# Swapping side chains in a minibinder against a Capnocytophaga protein

The target was a polysaccharide export outer membrane protein from Capnocytophaga, possibly one domain of it.

Target sequence: MPLYQVTVSRTVASNGIRLEPGMQVVIPTQTTTNPVSVNGGKDVIAVFQRVYGINISSIFQTLGAVLKVVKIG

Starting minibinder: SEEERVLAEVKRLVRKVFPNVTATLESIEKGGEYRMYRFKTDDGFFIKMAVVVRGGKIVNLLLARAKPGYESSPKNWIAALQ

All binding outcomes here were judged from predicted structures, so both are computed rather than measured.

## 1. E71S

The E71S swap was predicted to be about neutral for affinity. This binder loop position only grazed target Val51, as either glutamate or serine, so its charge probably mattered little. The starting design remained the running best.

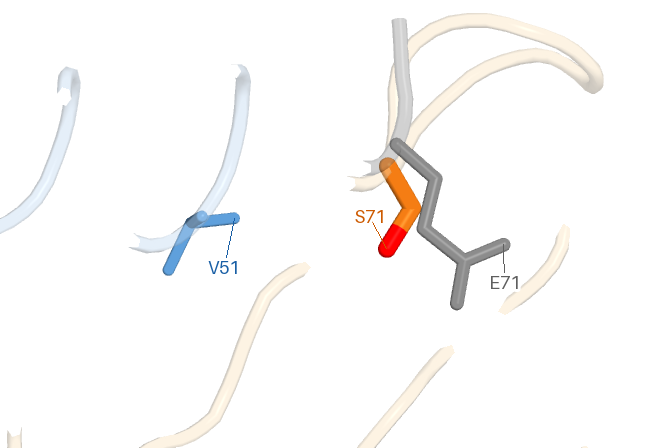
E71S is shown near target Val51, with the old side chain gray, the new one orange and the target blue. Here and below, any dashes link polar atoms that lie close in one sampled model; some don't hold up in repeat predictions, and the text doesn't count them.

## 2. L62E and A80S

In predicted binding, the candidate with L62E and A80S underperformed the running best and was dropped. Binder Leu62, on strand 4, had rested against target Val51, and binder Ala80, on helix 2, against target Arg50. The candidate could not be placed reliably, perhaps because polar side chains suited these packing positions poorly.

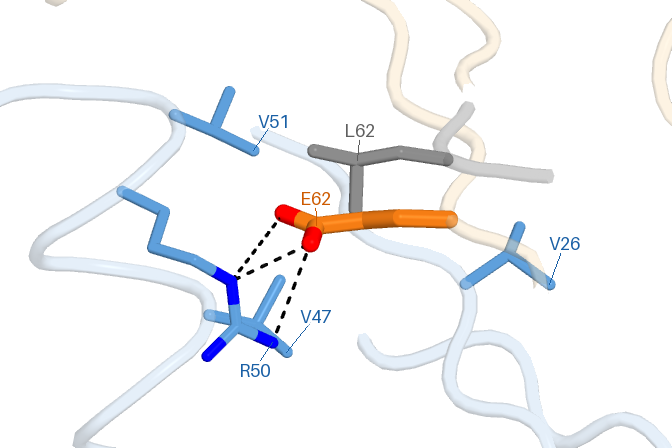
L62E is shown with target Val26, Val47, Arg50 and Val51.

## 3. F45W

The modelled interface for F45W was likely far better than that of the running best, which it replaced. On binder strand 3, Phe45 had covered target Gly22, whereas Trp45 reached both Gly22 and Met23. Glycine leaves backbone exposed, and the broader indole ring plausibly covered that patch more fully. Binder Ala64 and Asn76 also gained packing against target Tyr52 and Arg50, respectively.

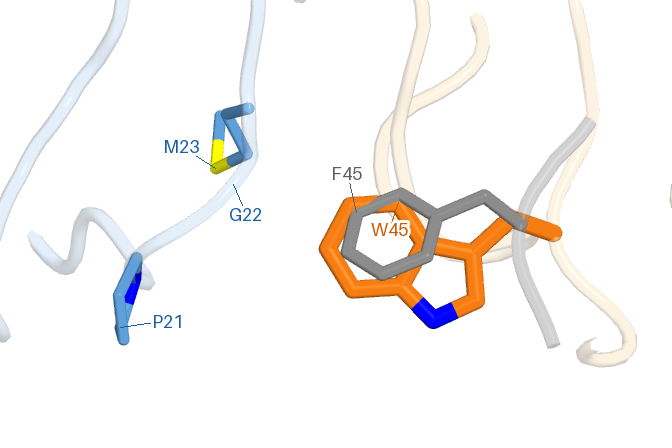
F45W is shown with target Pro21, Gly22 and Met23.

## 4. N76G

Carrying N76G, the predicted complex appeared less stable than the running best, so Asn76 stayed. This residue of binder helix 2 had leaned on target Arg50, which glycine hardly reached. Glycine's flexibility may also have loosened the helix.

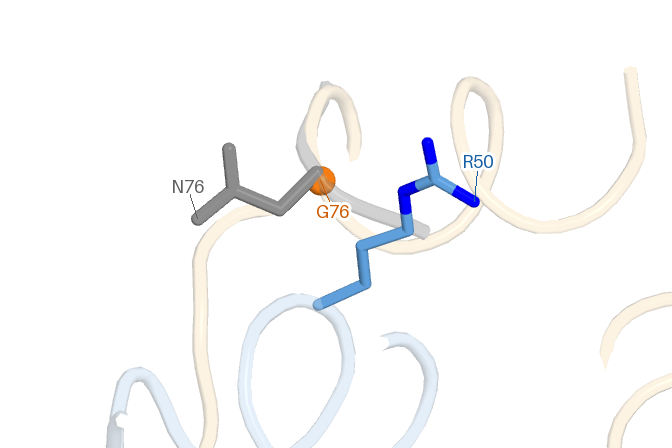
N76G is shown beside target Arg50.

## 5. A50L and Y70R

Together, A50L and Y70R enhanced predicted affinity, and both were kept. Binder position 50, on strand 3, made no lasting target contact before or after. In a binder loop, Tyr70 had nestled among target Arg18, Glu20, Met23, Tyr52 and Ile54, hydrogen bonding to the first two. Arg70 traded this for a salt bridge to Glu20, despite the like charge of Arg18 nearby. Either that bridge or an effect of Leu50 within the binder could have helped.

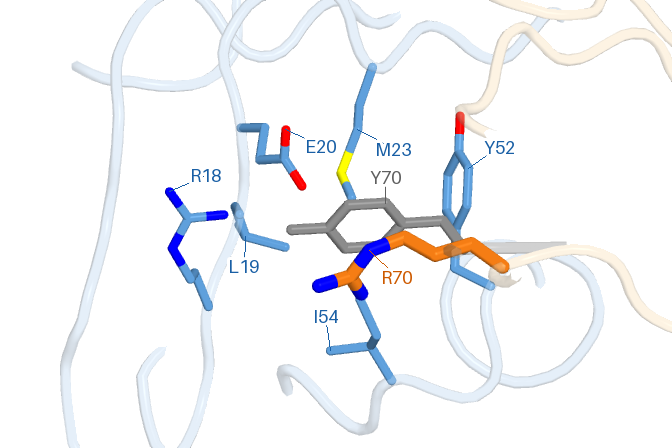
Y70R is shown with target Arg18, Glu20, Met23, Tyr52 and Ile54.

## 6. L63F and R65H

Computed binding with L63F and R65H fell far short of the running best, and neither was kept. On binder strand 4, Leu63 and Arg65 had paired backbone to backbone with target Val26 and Gln24, as neighboring strands do in a sheet. No dependable binding mode emerged, suggesting that one or both rings disturbed this pairing.

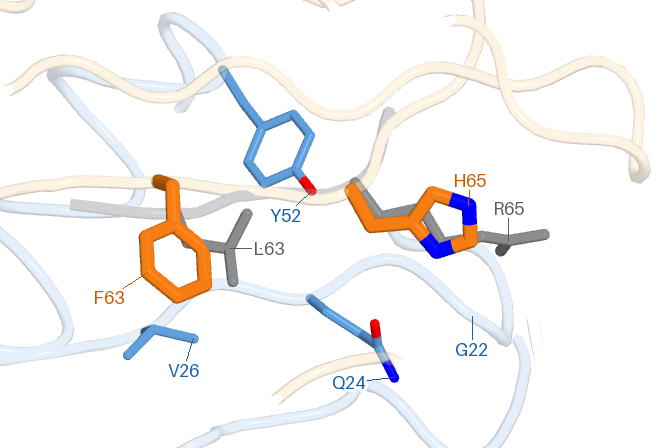
R65H and L63F are shown with target Gly22, Gln24, Val26 and Tyr52.

## 7. R65Y

The predicted interface for R65Y was likely far worse than that of the running best, so Arg65 stayed. Besides pairing with target Gln24, this binder residue had hydrogen bonded to the backbone of target Gly22 and, through its own backbone, to target Tyr52. Tyrosine alone left the binder's placement uncertain. A rigid ring probably could not substitute for arginine's long, flexible hydrogen bond donor.

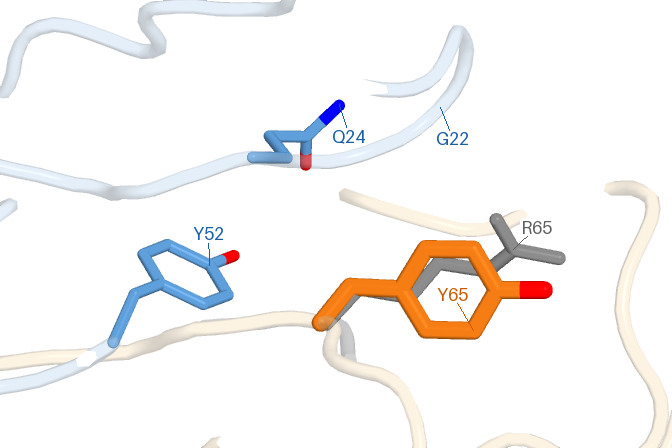
R65Y is shown with target Gly22, Gln24 and Tyr52.

## 8. R70Y and W77F

With R70Y and W77F, the modelled complex appeared far less stable than the running best and was discarded. Binder Tyr70 gave up the salt bridge to target Glu20 and returned to Met23, Tyr52 and Ile54. On binder helix 2, Phe77 still met target Val51. Since earlier designs had tolerated Tyr70, the smaller ring at 77 may have contributed, but the contacts did not explain so large a loss.

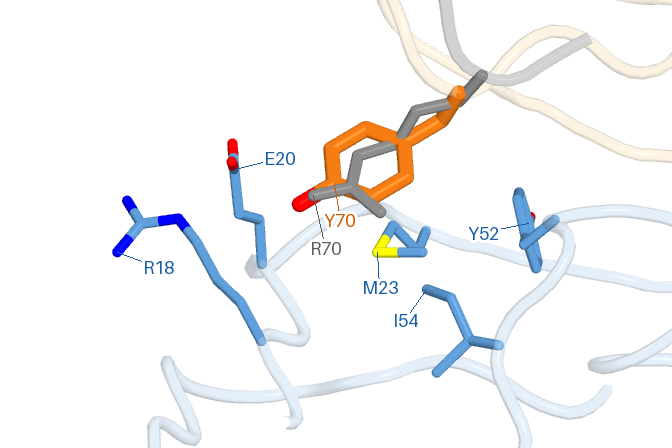
R70Y is shown with target Arg18, Glu20, Met23, Tyr52 and Ile54.

## 9. F46Y and N60D

The F46Y and N60D swaps sharply reduced predicted affinity and were dropped. Binder Phe46, on strand 3, had made no persistent target contact, and Asn60, on strand 4, had only brushed target Met1 and Pro28. These sparse contacts did not explain why the candidate lacked a reliable placement.

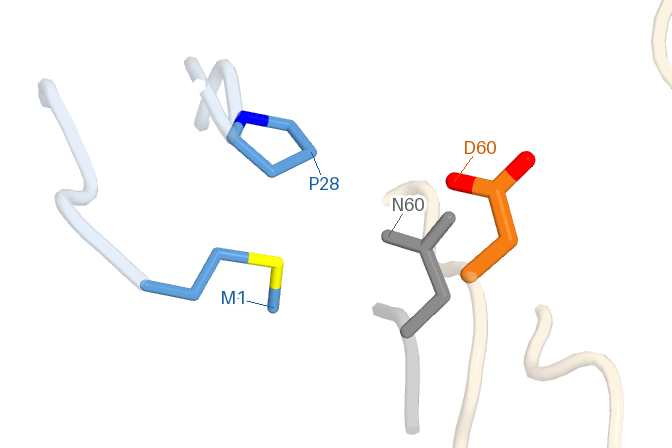
N60D is shown with target Met1 and Pro28.

## 10. A64N and N76E

The candidate with A64N and N76E greatly underperformed the running best in predicted binding and was set aside. Binder Ala64, on strand 4, had lightly touched target Gln24, Val25, Val51 and Tyr52, while binder Asn76 by then only skimmed target Arg50. No clear arrangement emerged. Asparagine may have been too large or polar for the mostly hydrophobic surroundings of position 64.

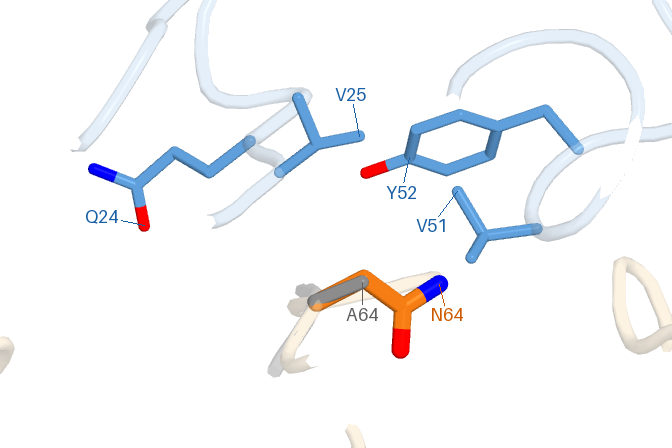
A64N is shown with target Gln24, Val25, Val51 and Tyr52.

## 11. L61E and R70V

For L61E with R70V, the computed interface was likely far poorer than that of the running best, which stood. Binder Leu61, on strand 4, had lain against target Met1 and Leu3. The new contacts were uncertain, but glutamate would bring charge to that hydrophobic patch, and valine could not keep binder Arg70's salt bridge to target Glu20.

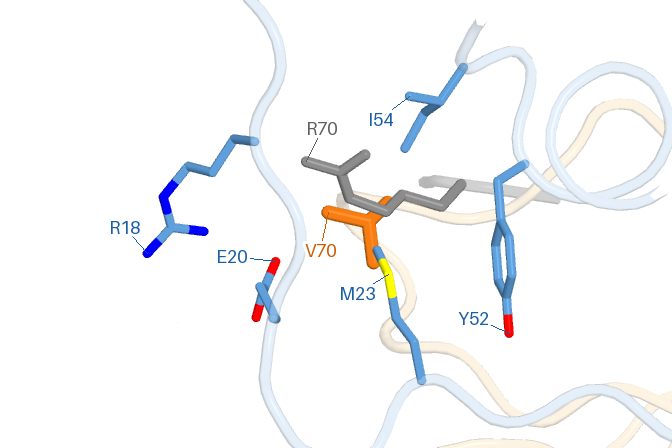
R70V is shown laid onto the earlier design's pose, with target Arg18, Glu20, Met23, Tyr52 and Ile54.

## 12. L63E and A80L

Bearing L63E and A80L, the predicted complex looked much less stable than the running best, and both swaps were dropped. Binder Leu63 had pressed against target Val26, and binder Ala80 against target Val47 and Arg50. Charge beside the former or crowding at the latter could explain why no convincing fit was found.

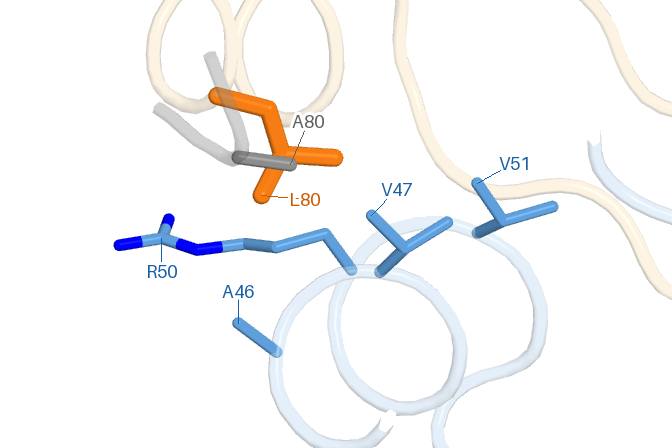
A80L is shown with target Ala46, Val47, Arg50 and Val51.

## 13. W45D and N76T

The W45D and N76T swaps greatly lowered expected affinity and were not kept. The binder's position became uncertain. Its small, charged Asp45 presumably could not cover target Gly22 and Met23 as tryptophan had, although threonine, a weak helix former, may also have cost something at binder position 76.

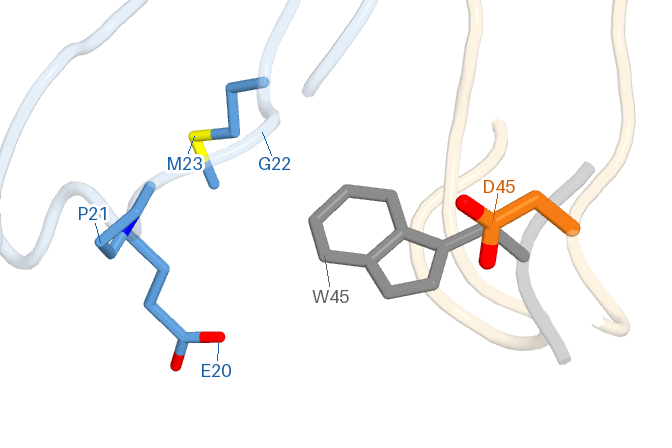
W45D is shown with target Glu20, Pro21, Gly22 and Met23.

## 14. L62F and R65H

Modelled binding with L62F and R65H lagged far behind the running best, which was retained. Binder Leu62 had fitted against target Val47 and Val51, where phenylalanine may have been too bulky. However, no trustworthy placement emerged, just as in earlier candidates lacking binder Arg65, so L62F could not be judged separately.

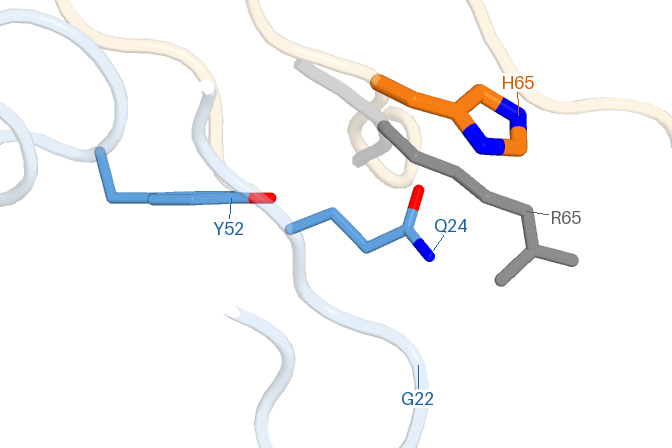
R65H is shown with target Gly22, Gln24 and Tyr52.

## 15. L62N and A64H

The predicted interface for L62N with A64H was likely much worse than that of the running best, and the pair was discarded. Both binder positions had faced target valines, including Val51. The new contacts were unresolved, but polarity at 62 and bulk at 64 were each a plausible mismatch.

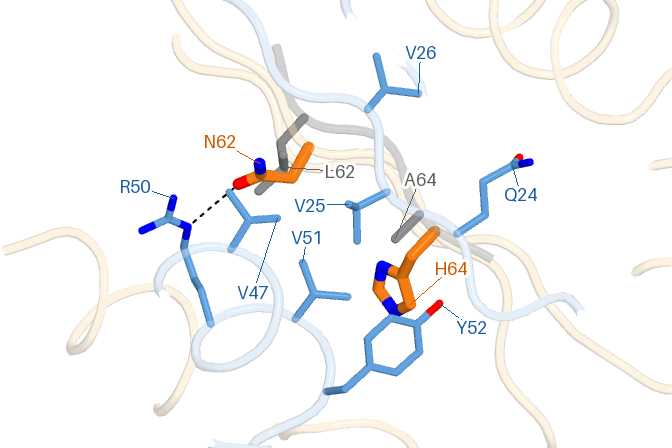
L62N and A64H are shown with target Gln24, Val25, Val26, Val47, Arg50, Val51 and Tyr52.

## 16. F18L and L63I

Carrying F18L and L63I, the modelled complex appeared far more stable than the running best and took its place. In a binder loop, Phe18 had rested on target Gln24, which Leu18 scarcely reached. Binder Val17 exchanged packing against target Gln5 for a backbone hydrogen bond to it. Binder Ile63 preserved both the backbone pairing and the packing with target Val26. Isoleucine favors strands and may have steadied that pairing, but neither swap was tested alone.

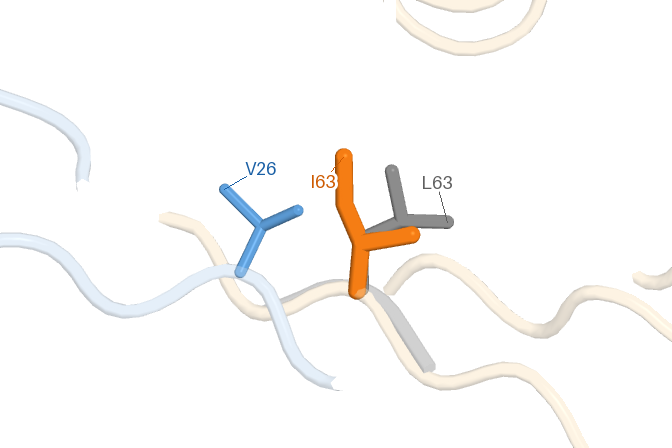
L63I is shown beside target Val26.

## 17. N60F and N76D

The N60F and N76D swaps strongly reduced predicted affinity and were dropped. Binder Phe60 gained packing against target Pro28, while binder Asp76, like asparagine, only skirted target Arg50. Meanwhile, binder Ser72, Ala79 and Ala80 lost packing against target Val51, Arg50 and Val47, respectively. The local gain may have come with a poorer fit along the target's helix.

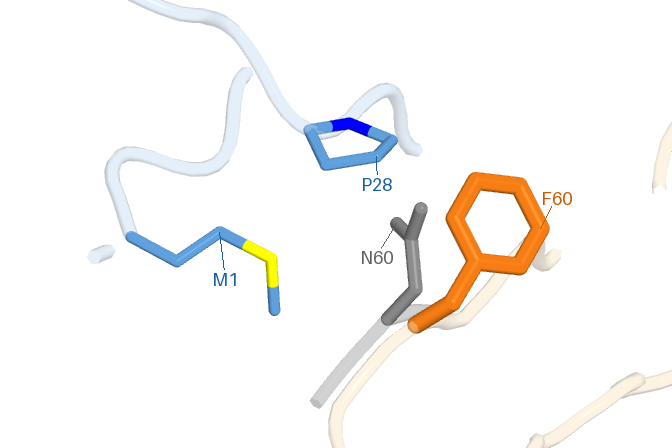
N60F is shown with target Met1 and Pro28.

## 18. N60K

The N60K candidate's computed binding fell well below the running best, a large loss, so Asn60 stayed. Binder Lys60 lost the light contact with target Met1 and Pro28. Although binder Ala64 gained packing, binder Arg65 lost its hydrogen bond to target Gly22, and binder Ser72 and Ala80 again lost packing. Position 60 thus seemed to influence the binder's seating indirectly.

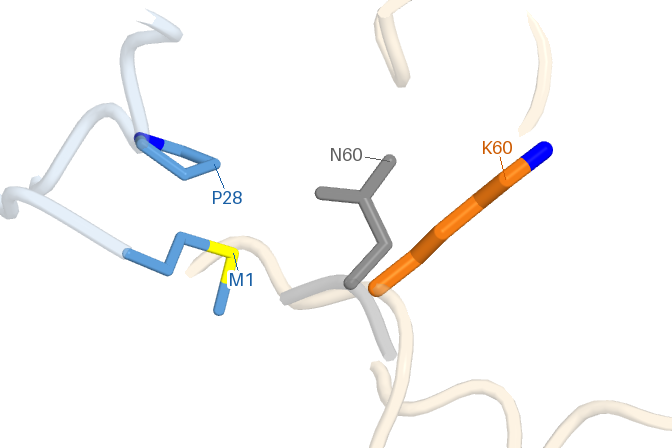
N60K is shown with target Met1 and Pro28.

## 19. W45D and R65Y

With W45D and R65Y, the modelled interface was likely far worse than that of the running best, and neither was kept. Binder Trp45 and Arg65 had both engaged target Gly22, by packing and hydrogen bonding respectively. The candidate had no reliable placement, consistent with R65Y alone.

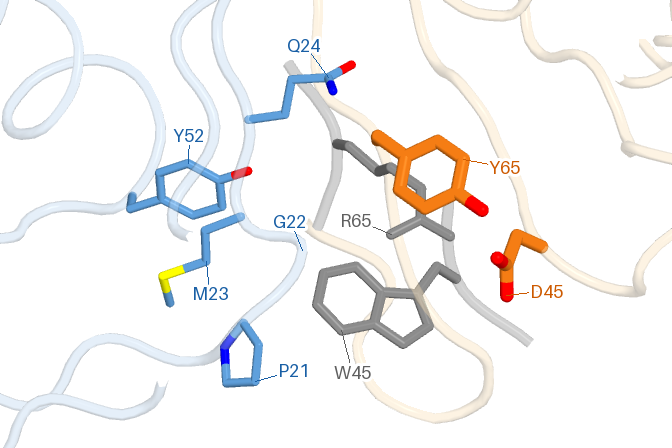
R65Y and W45D are shown with target Pro21, Gly22, Met23, Gln24 and Tyr52.

## The overall best and what the predictions favored

Candidate 16 was the overall best. It carried F18L, F45W, A50L, L63I and Y70R, and was predicted to bind far better than the start, with a confidently modelled interface.

Final sequence: SEEERVLAEVKRLVRKVLPNVTATLESIEKGGEYRMYRFKTDDGWFIKMLVVVRGGKIVNLLIARAKPGRESSPKNWIAALQ

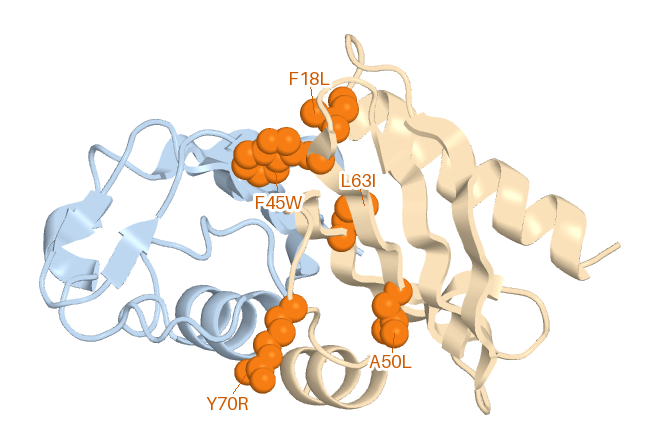
The final complex is shown with the target pale blue, the binder pale orange and side chains that differ from the start as orange spheres.

The predictions favored a binder strand paired with target Gln24 and Val26, bearing a branched hydrophobic residue at 63 and arginine at 65. On that strand, Leu61 covered target Met1 and Leu3, Leu62 met target Val47, and position 64 stayed small. A broad aromatic ring at binder position 45, over target Gly22 and Met23, gave the only gain traced to a single swap.

Against the target's helix, the favored binder placed Trp77 on target Val51 and the small Ala79 and Ala80 on target Arg50. Positive charge suited the loop near target Glu20, although in the final model binder Lys67, rather than Arg70, supplied the salt bridge.

The predictions argued against tyrosine at binder position 65, glycine at 76 and lysine at 60, each tested alone. Every candidate that replaced Arg65, Asn76 or Asn60 lost ground, so even light contacts deserved caution. Paired swaps also suggested, less directly, avoiding acidic or polar side chains at binder positions 61 to 64 and aspartate at 45.